Scientist: The target is GlcG protein from an unclassified Nocardioides: MLDSGGHLIVAERSDASPIGRFEIARGKAYGALALGMNSRAIMERSEVQPQFVASATAALDGRVIPVPGGVLLDDRNGRLVGAVGVSGDTSDNDESVAMEAIAAVGFIPRGAGT

The starting antibody Fv is: VH: QVQLQESGPGLVAPSQSLSITCTVSGFSLTKSAVNWVRQPPGKGLEWLGMIFKGGTTQYNSALKSRLSISKDNSKSQVFLKMNSLHTDDTARYYCARHGSYSSFYWGQGTTLTVSS VL: DIVLTQSPASLSASVGETVTITCRASGNIYNYFAWYQQKQGKSPQLLVYSASNLADGVPSRFSGSGSGTQYSLKINSLQPEDFGSYYCQHGQYFPLTFGGGTKLEIK

Predicted structure:
Amino acid sequence: MLDSGGHLIVAERSDASPIGRFEIARGKAYGALALGMNSRAIMERSEVQPQFVASATAALDGRVIPVPGGVLLDDRNGRLVGAVGVSGDTSDNDESVAMEAIAAVGFIPRGAGT
Amino acid sequence: QVQLQESGPGLVAPSQSLSITCTVSGFSLTKSAVNWVRQPPGKGLEWLGMIFKGGTTQYNSALKSRLSISKDNSKSQVFLKMNSLHTDDTARYYCARHGSYSSFYWGQGTTLTVSS
Amino acid sequence: DIVLTQSPASLSASVGETVTITCRASGNIYNYFAWYQQKQGKSPQLLVYSASNLADGVPSRFSGSGSGTQYSLKINSLQPEDFGSYYCQHGQYFPLTFGGGTKLEIK
Repeated sequence: MLDSGGHLIVAERSDASPIGRFEIARGKAYGALALGMNSRAIMERSEVQPQFVASATAALDGRVIPVPGGVLLDDRNGRLVGAVGVSGDTSDNDESVAMEAIAAVGFIPRGAGT
Repeated sequence: QVQLQESGPGLVAPSQSLSITCTVSGFSLTKSAVNWVRQPPGKGLEWLGMIFKGGTTQYNSALKSRLSISKDNSKSQVFLKMNSLHTDDTARYYCARHGSYSSFYWGQGTTLTVSS
Repeated sequence: DIVLTQSPASLSASVGETVTITCRASGNIYNYFAWYQQKQGKSPQLLVYSASNLADGVPSRFSGSGSGTQYSLKINSLQPEDFGSYYCQHGQYFPLTFGGGTKLEIK
């Protein structure tokens, strides 16, 4: 989980996780913050504007993972407070887990329960 | 083929409780959220609430005191319960699969009439 | 709550005409936005998701556009089967909300 400035707040990893899963999860969250959209939307943008997403990824030192599982979160007033990145399952499941976790603690996930 | 089928009592007296069952097929309740929406006759759509794949719920705050959403993953069923019914609760009730970008795939709907 | 102001509330048009329906959100909803068609006595059917993506099986004469707080549904060359009601929906903030609807009728 990252704050609105892209700083790590918390990371959790299972003992059986392959190496690099934290960097993938962090990249999903970081890219979402930097581009102002969930990593699913970044994936869809890369399908129509691959040069933009590639250039943005390079400018952000590779910290963009353009697949589902990076979810922006707002407070109840609509203010951006951070992002959650999840890795370790299918990208759709990763996204769904992130959205439910955000909602369960009283924040608003972008995409409201995908 | 994604399908959702609502079933409910049809007619209920004021002050009593509603229970509607949504039976789903073509997707798993362990992988998708489900929404409840109602539509009064000749009027627009009102979101009632939803249940996430893991069982977390969100309710429309205007109705939250009277609503309960639950599910049984093994039976592929989602349940809507509403207490203290009023004639204004007369509507067609829908369940809907929560799709990408919060788009909805709707069930057939079931009509509830609240009348003496 | 996000309020969706949908206009017009009612619209008459002839087969072959082009119509546009608009929907304004009271706050940014980041393209978590859909359009639905509802025929009388039927459930809503998804037309457009993510503001501009056509759902499977939707004819190409339908198009969605917009971002931020301003969204539109355009129907080119109206067909007899296009008459009915249209609703916009946002899916960003709880509660999820719908526009007031547009009834599209034969002129």

Where does it sit?

Colleague: Across the target's helix bearing E100 and its terminal loop, I108 to T114, reaching R40 and E44 on another helix. Numbering is sequential along each chain. All structures and effects here come from comparing computed models, not from measurements.

Scientist: What are heavy-chain A33R, F52W and H98T likely to do to binding?

Colleague: Likely enhance it, making this variant the incumbent. R33 hydrogen-bonds to the target's A112 and T114 backbone, while the broader W52 ring trades target G113 for M99. T98 loses histidine's bond to target A112, but light-chain G91 gains backbone bonds to that loop. No single swap can take the credit.

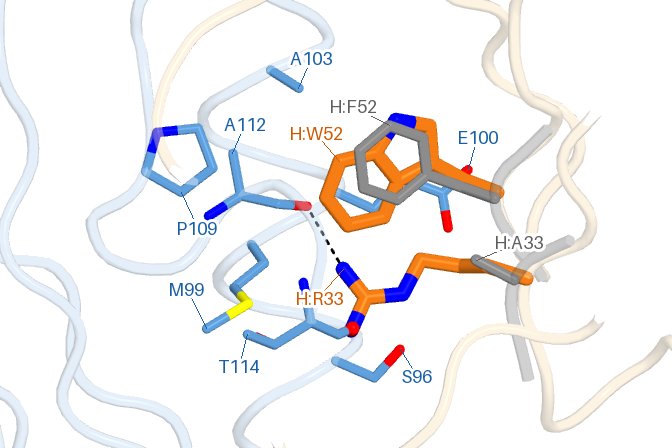
Heavy-chain F52W and A33R, old side chains gray and new orange, with target M99, E100, A112 and T114 in blue. Throughout, dashed lines are the polar contacts of just the one model drawn; some don't hold up in repeat predictions, and the text doesn't count them.

Scientist: Rate heavy-chain T98N, G99Y and Y101H as positive, negative or null for affinity.

Colleague: Null, most likely, so the incumbent stays. N98 bonds to the target's G113 backbone, Y99 only grazes target T114, and H101 gives up target R40 and E44. Light-chain Q92 also loses its bond to target P109.

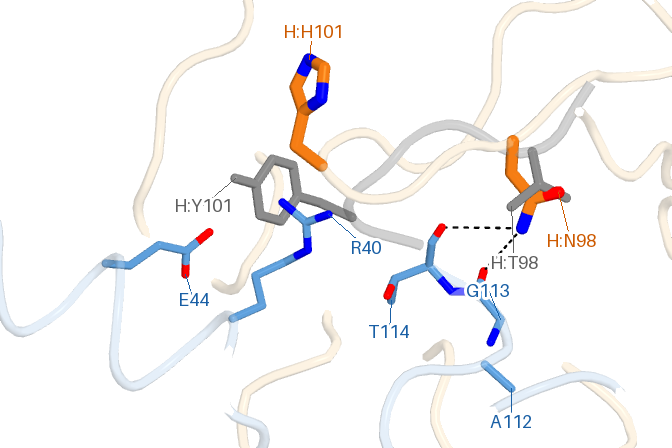
Heavy-chain T98N and Y101H with target R40, E44, G113 and T114.

Scientist: How do heavy-chain Y101L and light-chain Y32R and G91F affect the bound state?

Colleague: It is predicted to be greatly destabilised. R32 forms a salt bridge with target E44 but leaves target R110 and G111. F91 loses the backbone bond to target A112, and L101 makes no lasting contact. A looser grip on the terminal loop may be responsible.

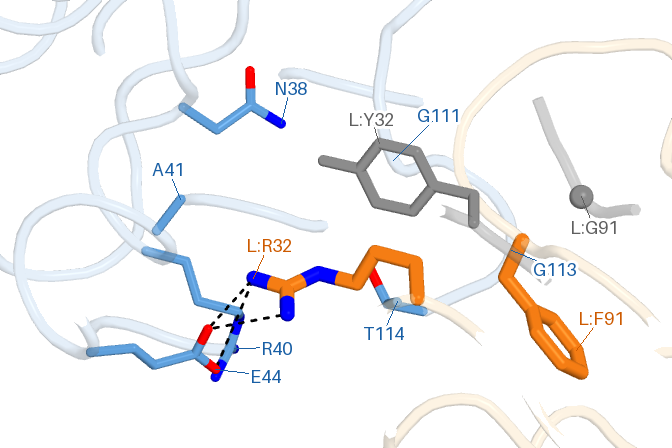
Light-chain Y32R and G91F with target E44, G111, G113 and T114.

Scientist: Would light-chain Q92Y be worth keeping?

Colleague: No, predicted binding declines. Glutamine hydrogen-bonds to the target's P109 and G111 backbone, whereas tyrosine keeps only a G111 bond. The pose shifts and light-chain Y30 and Y32 come off target R110, suggesting the ring disturbs its neighbours.

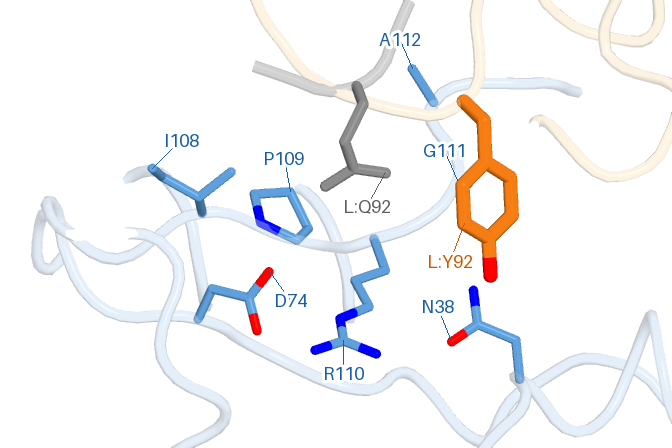
Light-chain Q92Y with target P109, R110 and G111.

Scientist: What are heavy-chain K31Y and W52F, with light-chain Q92M, likely to do?

Colleague: Likely diminish binding sharply. No reliable pose emerges, so new contacts can't be read. K31 hardly meets the target, so shrinking W52 against the helix or removing Q92's amide seems the likelier cause.

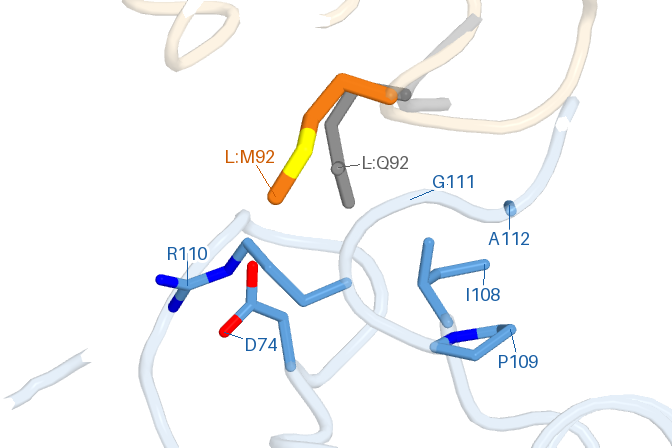
Light-chain Q92M, laid onto the earlier pose, with target P109, R110 and G111.

Scientist: Is light-chain Y93W positive, negative or null for affinity?

Colleague: Strongly negative, most likely. Tyrosine hydrogen-bonds to target D74 and rests against target G78 and I108. Tryptophan keeps I108 but lies toward target A103, P109 and A112. The added packing apparently can't replace a hydroxyl well placed beside a carboxylate.

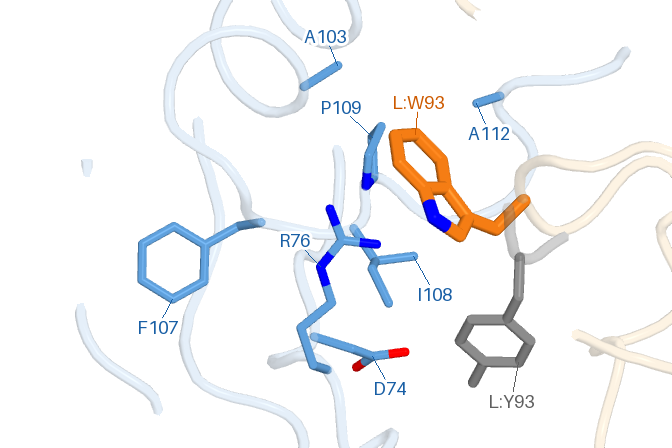
Light-chain Y93W with target D74, A103, I108 and P109.

Scientist: How would you characterise the impact of light-chain Q92R?

Colleague: The modelled complex is severely destabilised, with no dependable pose. Glutamine lies against target R110, so arginine might bring like charges together while sacrificing the amide's hydrogen bonding.

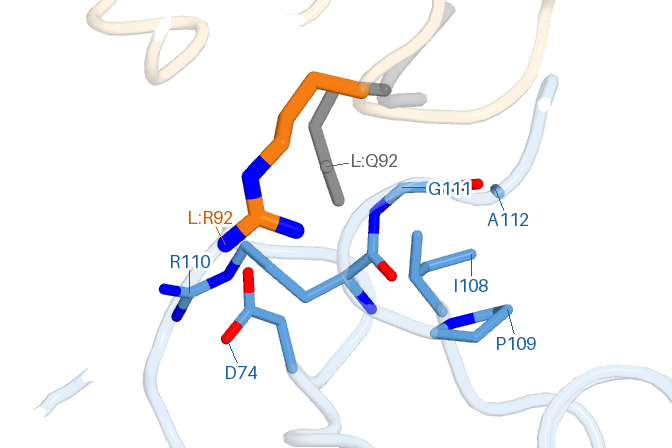
Light-chain Q92R, laid onto the earlier pose, with target P109, R110 and G111.

Scientist: If heavy-chain Y101Q were adopted, would it be worth keeping?

Colleague: Not especially; predicted binding barely changes. Tyrosine touches target R40 and bonds to target E44, while glutamine finds no stable partner. Those contacts appear dispensable.

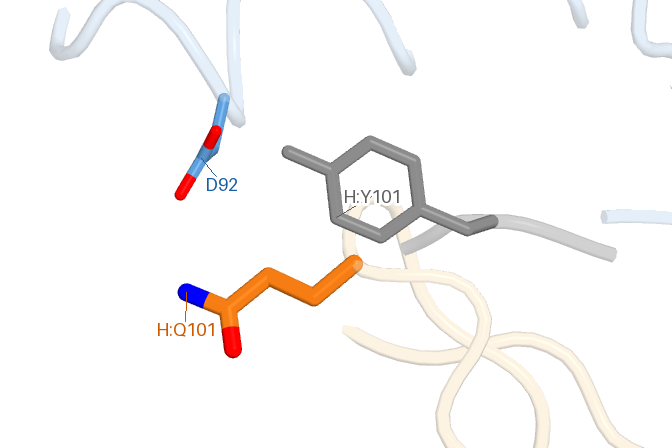
Heavy-chain Y101Q with target D92, the old binder laid onto the new pose.

Scientist: What should heavy-chain W52Y with light-chain Y30N do to binding?

Colleague: Likely diminish it. Y52 meets the same helix residues as tryptophan, but N30 exchanges packing against target R110 for a bond to the target's G36 backbone. Light-chain Y32 leaves R110 too. Uncovering that arginine may be the cost, though the smaller ring at 52 could contribute.

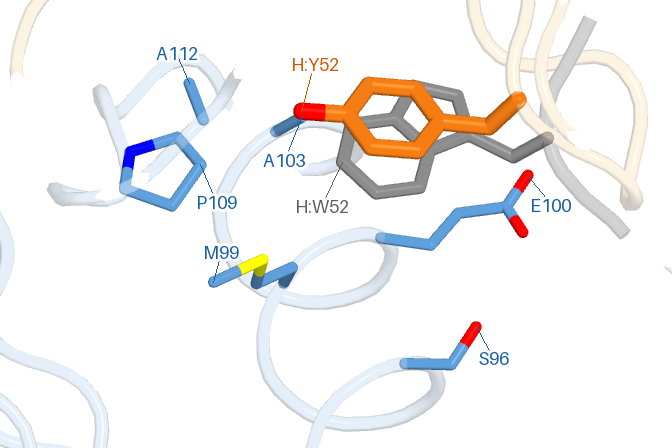
Heavy-chain W52Y with target M99, E100 and A103.

Scientist: Rate heavy-chain T56P for affinity.

Colleague: Negative, most likely. Threonine holds target E100 through both backbone and side chain, and touches target A104. Proline has neither a backbone NH nor a hydroxyl, and heavy-chain G55 loses its E100 bond too. That plausibly leaves the carboxylate short of donors.

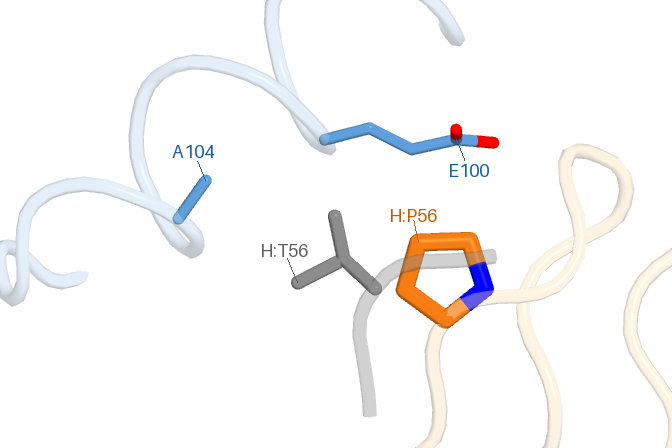
Heavy-chain T56P with target E100 and A104.

Scientist: How does heavy-chain K53S affect the bound state?

Colleague: It is essentially unaltered in the prediction. Lysine leans on target S96, and serine merely brushes target S96 and E100, so that packing seems to matter little.

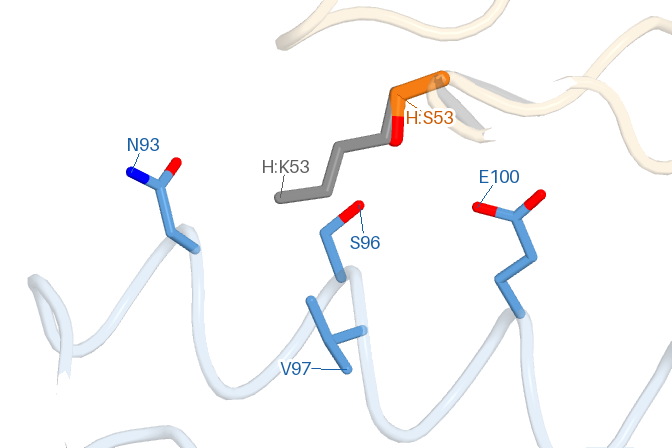
Heavy-chain K53S with target S96 and E100.

Scientist: Would heavy-chain K53I and S102D, with light-chain F94Y, be worth adopting?

Colleague: No, binding is expected to decline. I53 and Y94 preserve contact with target S96 and A112 respectively, and position 102 stays marginal. Bonds to target E44 and P109 disappear elsewhere, but an earlier variant loses both harmlessly, so the contacts don't explain this.

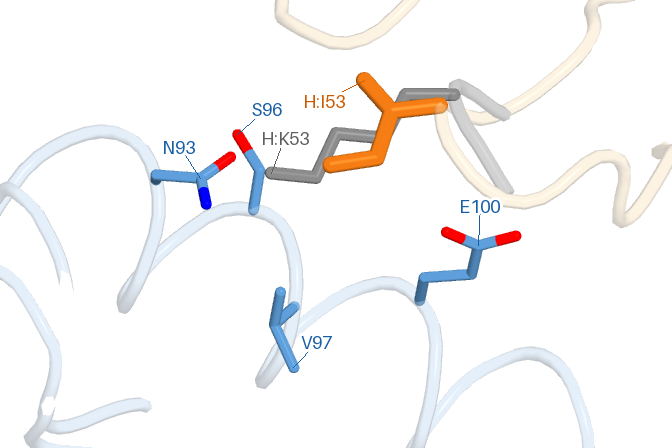
Heavy-chain K53I with target S96, V97 and E100.

Scientist: What are heavy-chain S100L and light-chain Q92W likely to do?

Colleague: Likely weaken binding. L100 just reaches target R40 and D92, where serine has no lasting contact. W92 resembles the tyrosine variant: the bond to target P109 goes, and light-chain Y30 and Y32 leave target R110. That again suggests bulk at 92 fits poorly.

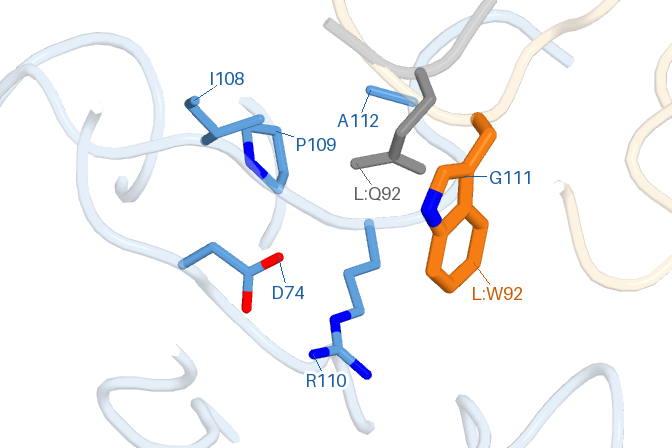
Light-chain Q92W with target P109, R110 and G111.

Scientist: How do light-chain N53K and G91E rate for affinity?

Colleague: Positive, most likely, and this becomes the incumbent. Position 53, previously without a steady partner, forms a salt bridge with target E44, which heavy-chain Y101 releases. E91 keeps the backbone bond to target G113, drops the one to A112, and lies against G113 and T114. Charge pairing, added packing or both could account for the gain.

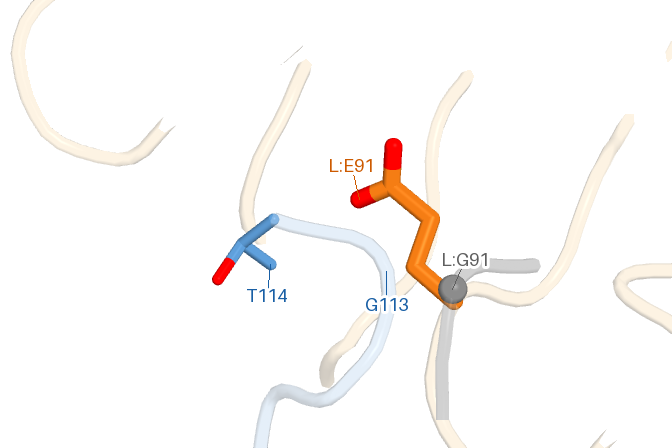
Light-chain G91E with target G113 and T114.

Scientist: How would you characterise the bound state with heavy-chain R33N?

Colleague: It is predicted to be stabilised, so the swap joins the incumbent. Arginine's bonds to target A112 and T114 vanish and asparagine only skims T114, but heavy-chain G99 gains a backbone-to-backbone bond with that residue. Perhaps the smaller side chain lets the target's tail settle against CDR-H3.

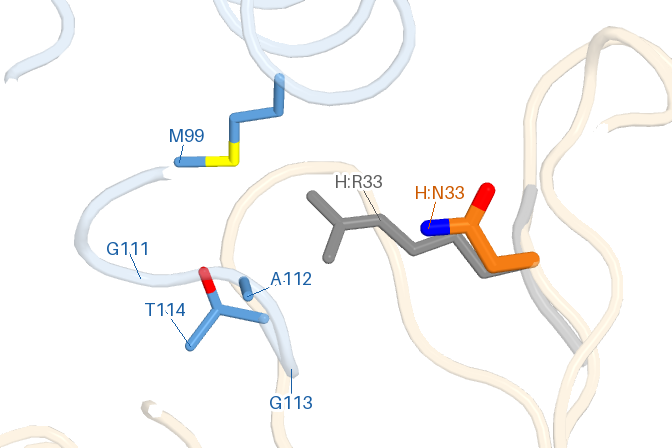
Heavy-chain R33N with target A112, G113 and T114.

Scientist: Would heavy-chain W52I be worth keeping?

Colleague: No, predicted binding falls steeply. Tryptophan spans target M99, E100, A103 and A112, while isoleucine holds none of them. Heavy-chain G55 and T56 also lose their bonds to target E100, suggesting the ring helps seat CDR-H2.

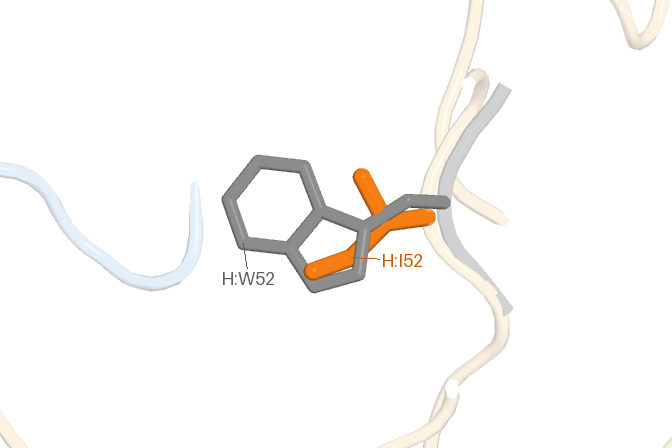
Heavy-chain W52I, with the old binder laid onto the new pose.

Scientist: Which design comes out best overall?

Colleague: The one carrying heavy-chain A33N, F52W and H98T with light-chain N53K and G91E. It is predicted to bind far better than the start, with a confidently modelled interface: VH: QVQLQESGPGLVAPSQSLSITCTVSGFSLTKSNVNWVRQPPGKGLEWLGMIWKGGTTQYNSALKSRLSISKDNSKSQVFLKMNSLHTDDTARYYCARTGSYSSFYWGQGTTLTVSS VL: DIVLTQSPASLSASVGETVTITCRASGNIYNYFAWYQQKQGKSPQLLVYSASKLADGVPSRFSGSGSGTQYSLKINSLQPEDFGSYYCQHEQYFPLTFGGGTKLEIK

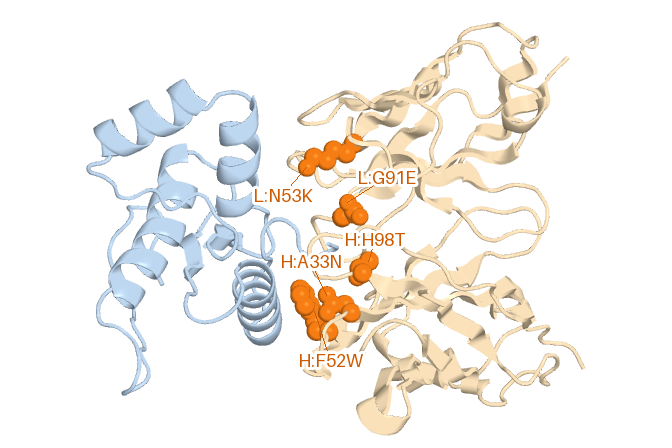
The final complex, target pale blue and binder pale orange, with side chains that differ from the start as orange spheres.

Scientist: So what does this target want from a binder?

Colleague: At the helix, the predictions favour a broad aromatic at heavy-chain 52, with heavy-chain G54, G55 and T56 donating hydrogen bonds to target E100. At the terminal loop, they favour light-chain Q92's amide for the backbone, light-chain Y30 and Y32 around target R110, and light-chain Y93 reaching target D74. They also prefer asparagine over arginine at heavy-chain 33 and, as a pair, light-chain K53 facing target E44 and light-chain E91 against the tail.

Heavy-chain 53 and 101 appear to tolerate smaller polar residues. The predictions argue against isoleucine at heavy-chain 52, proline at heavy-chain 56, large rings or arginine at light-chain 92, and tryptophan at light-chain 93.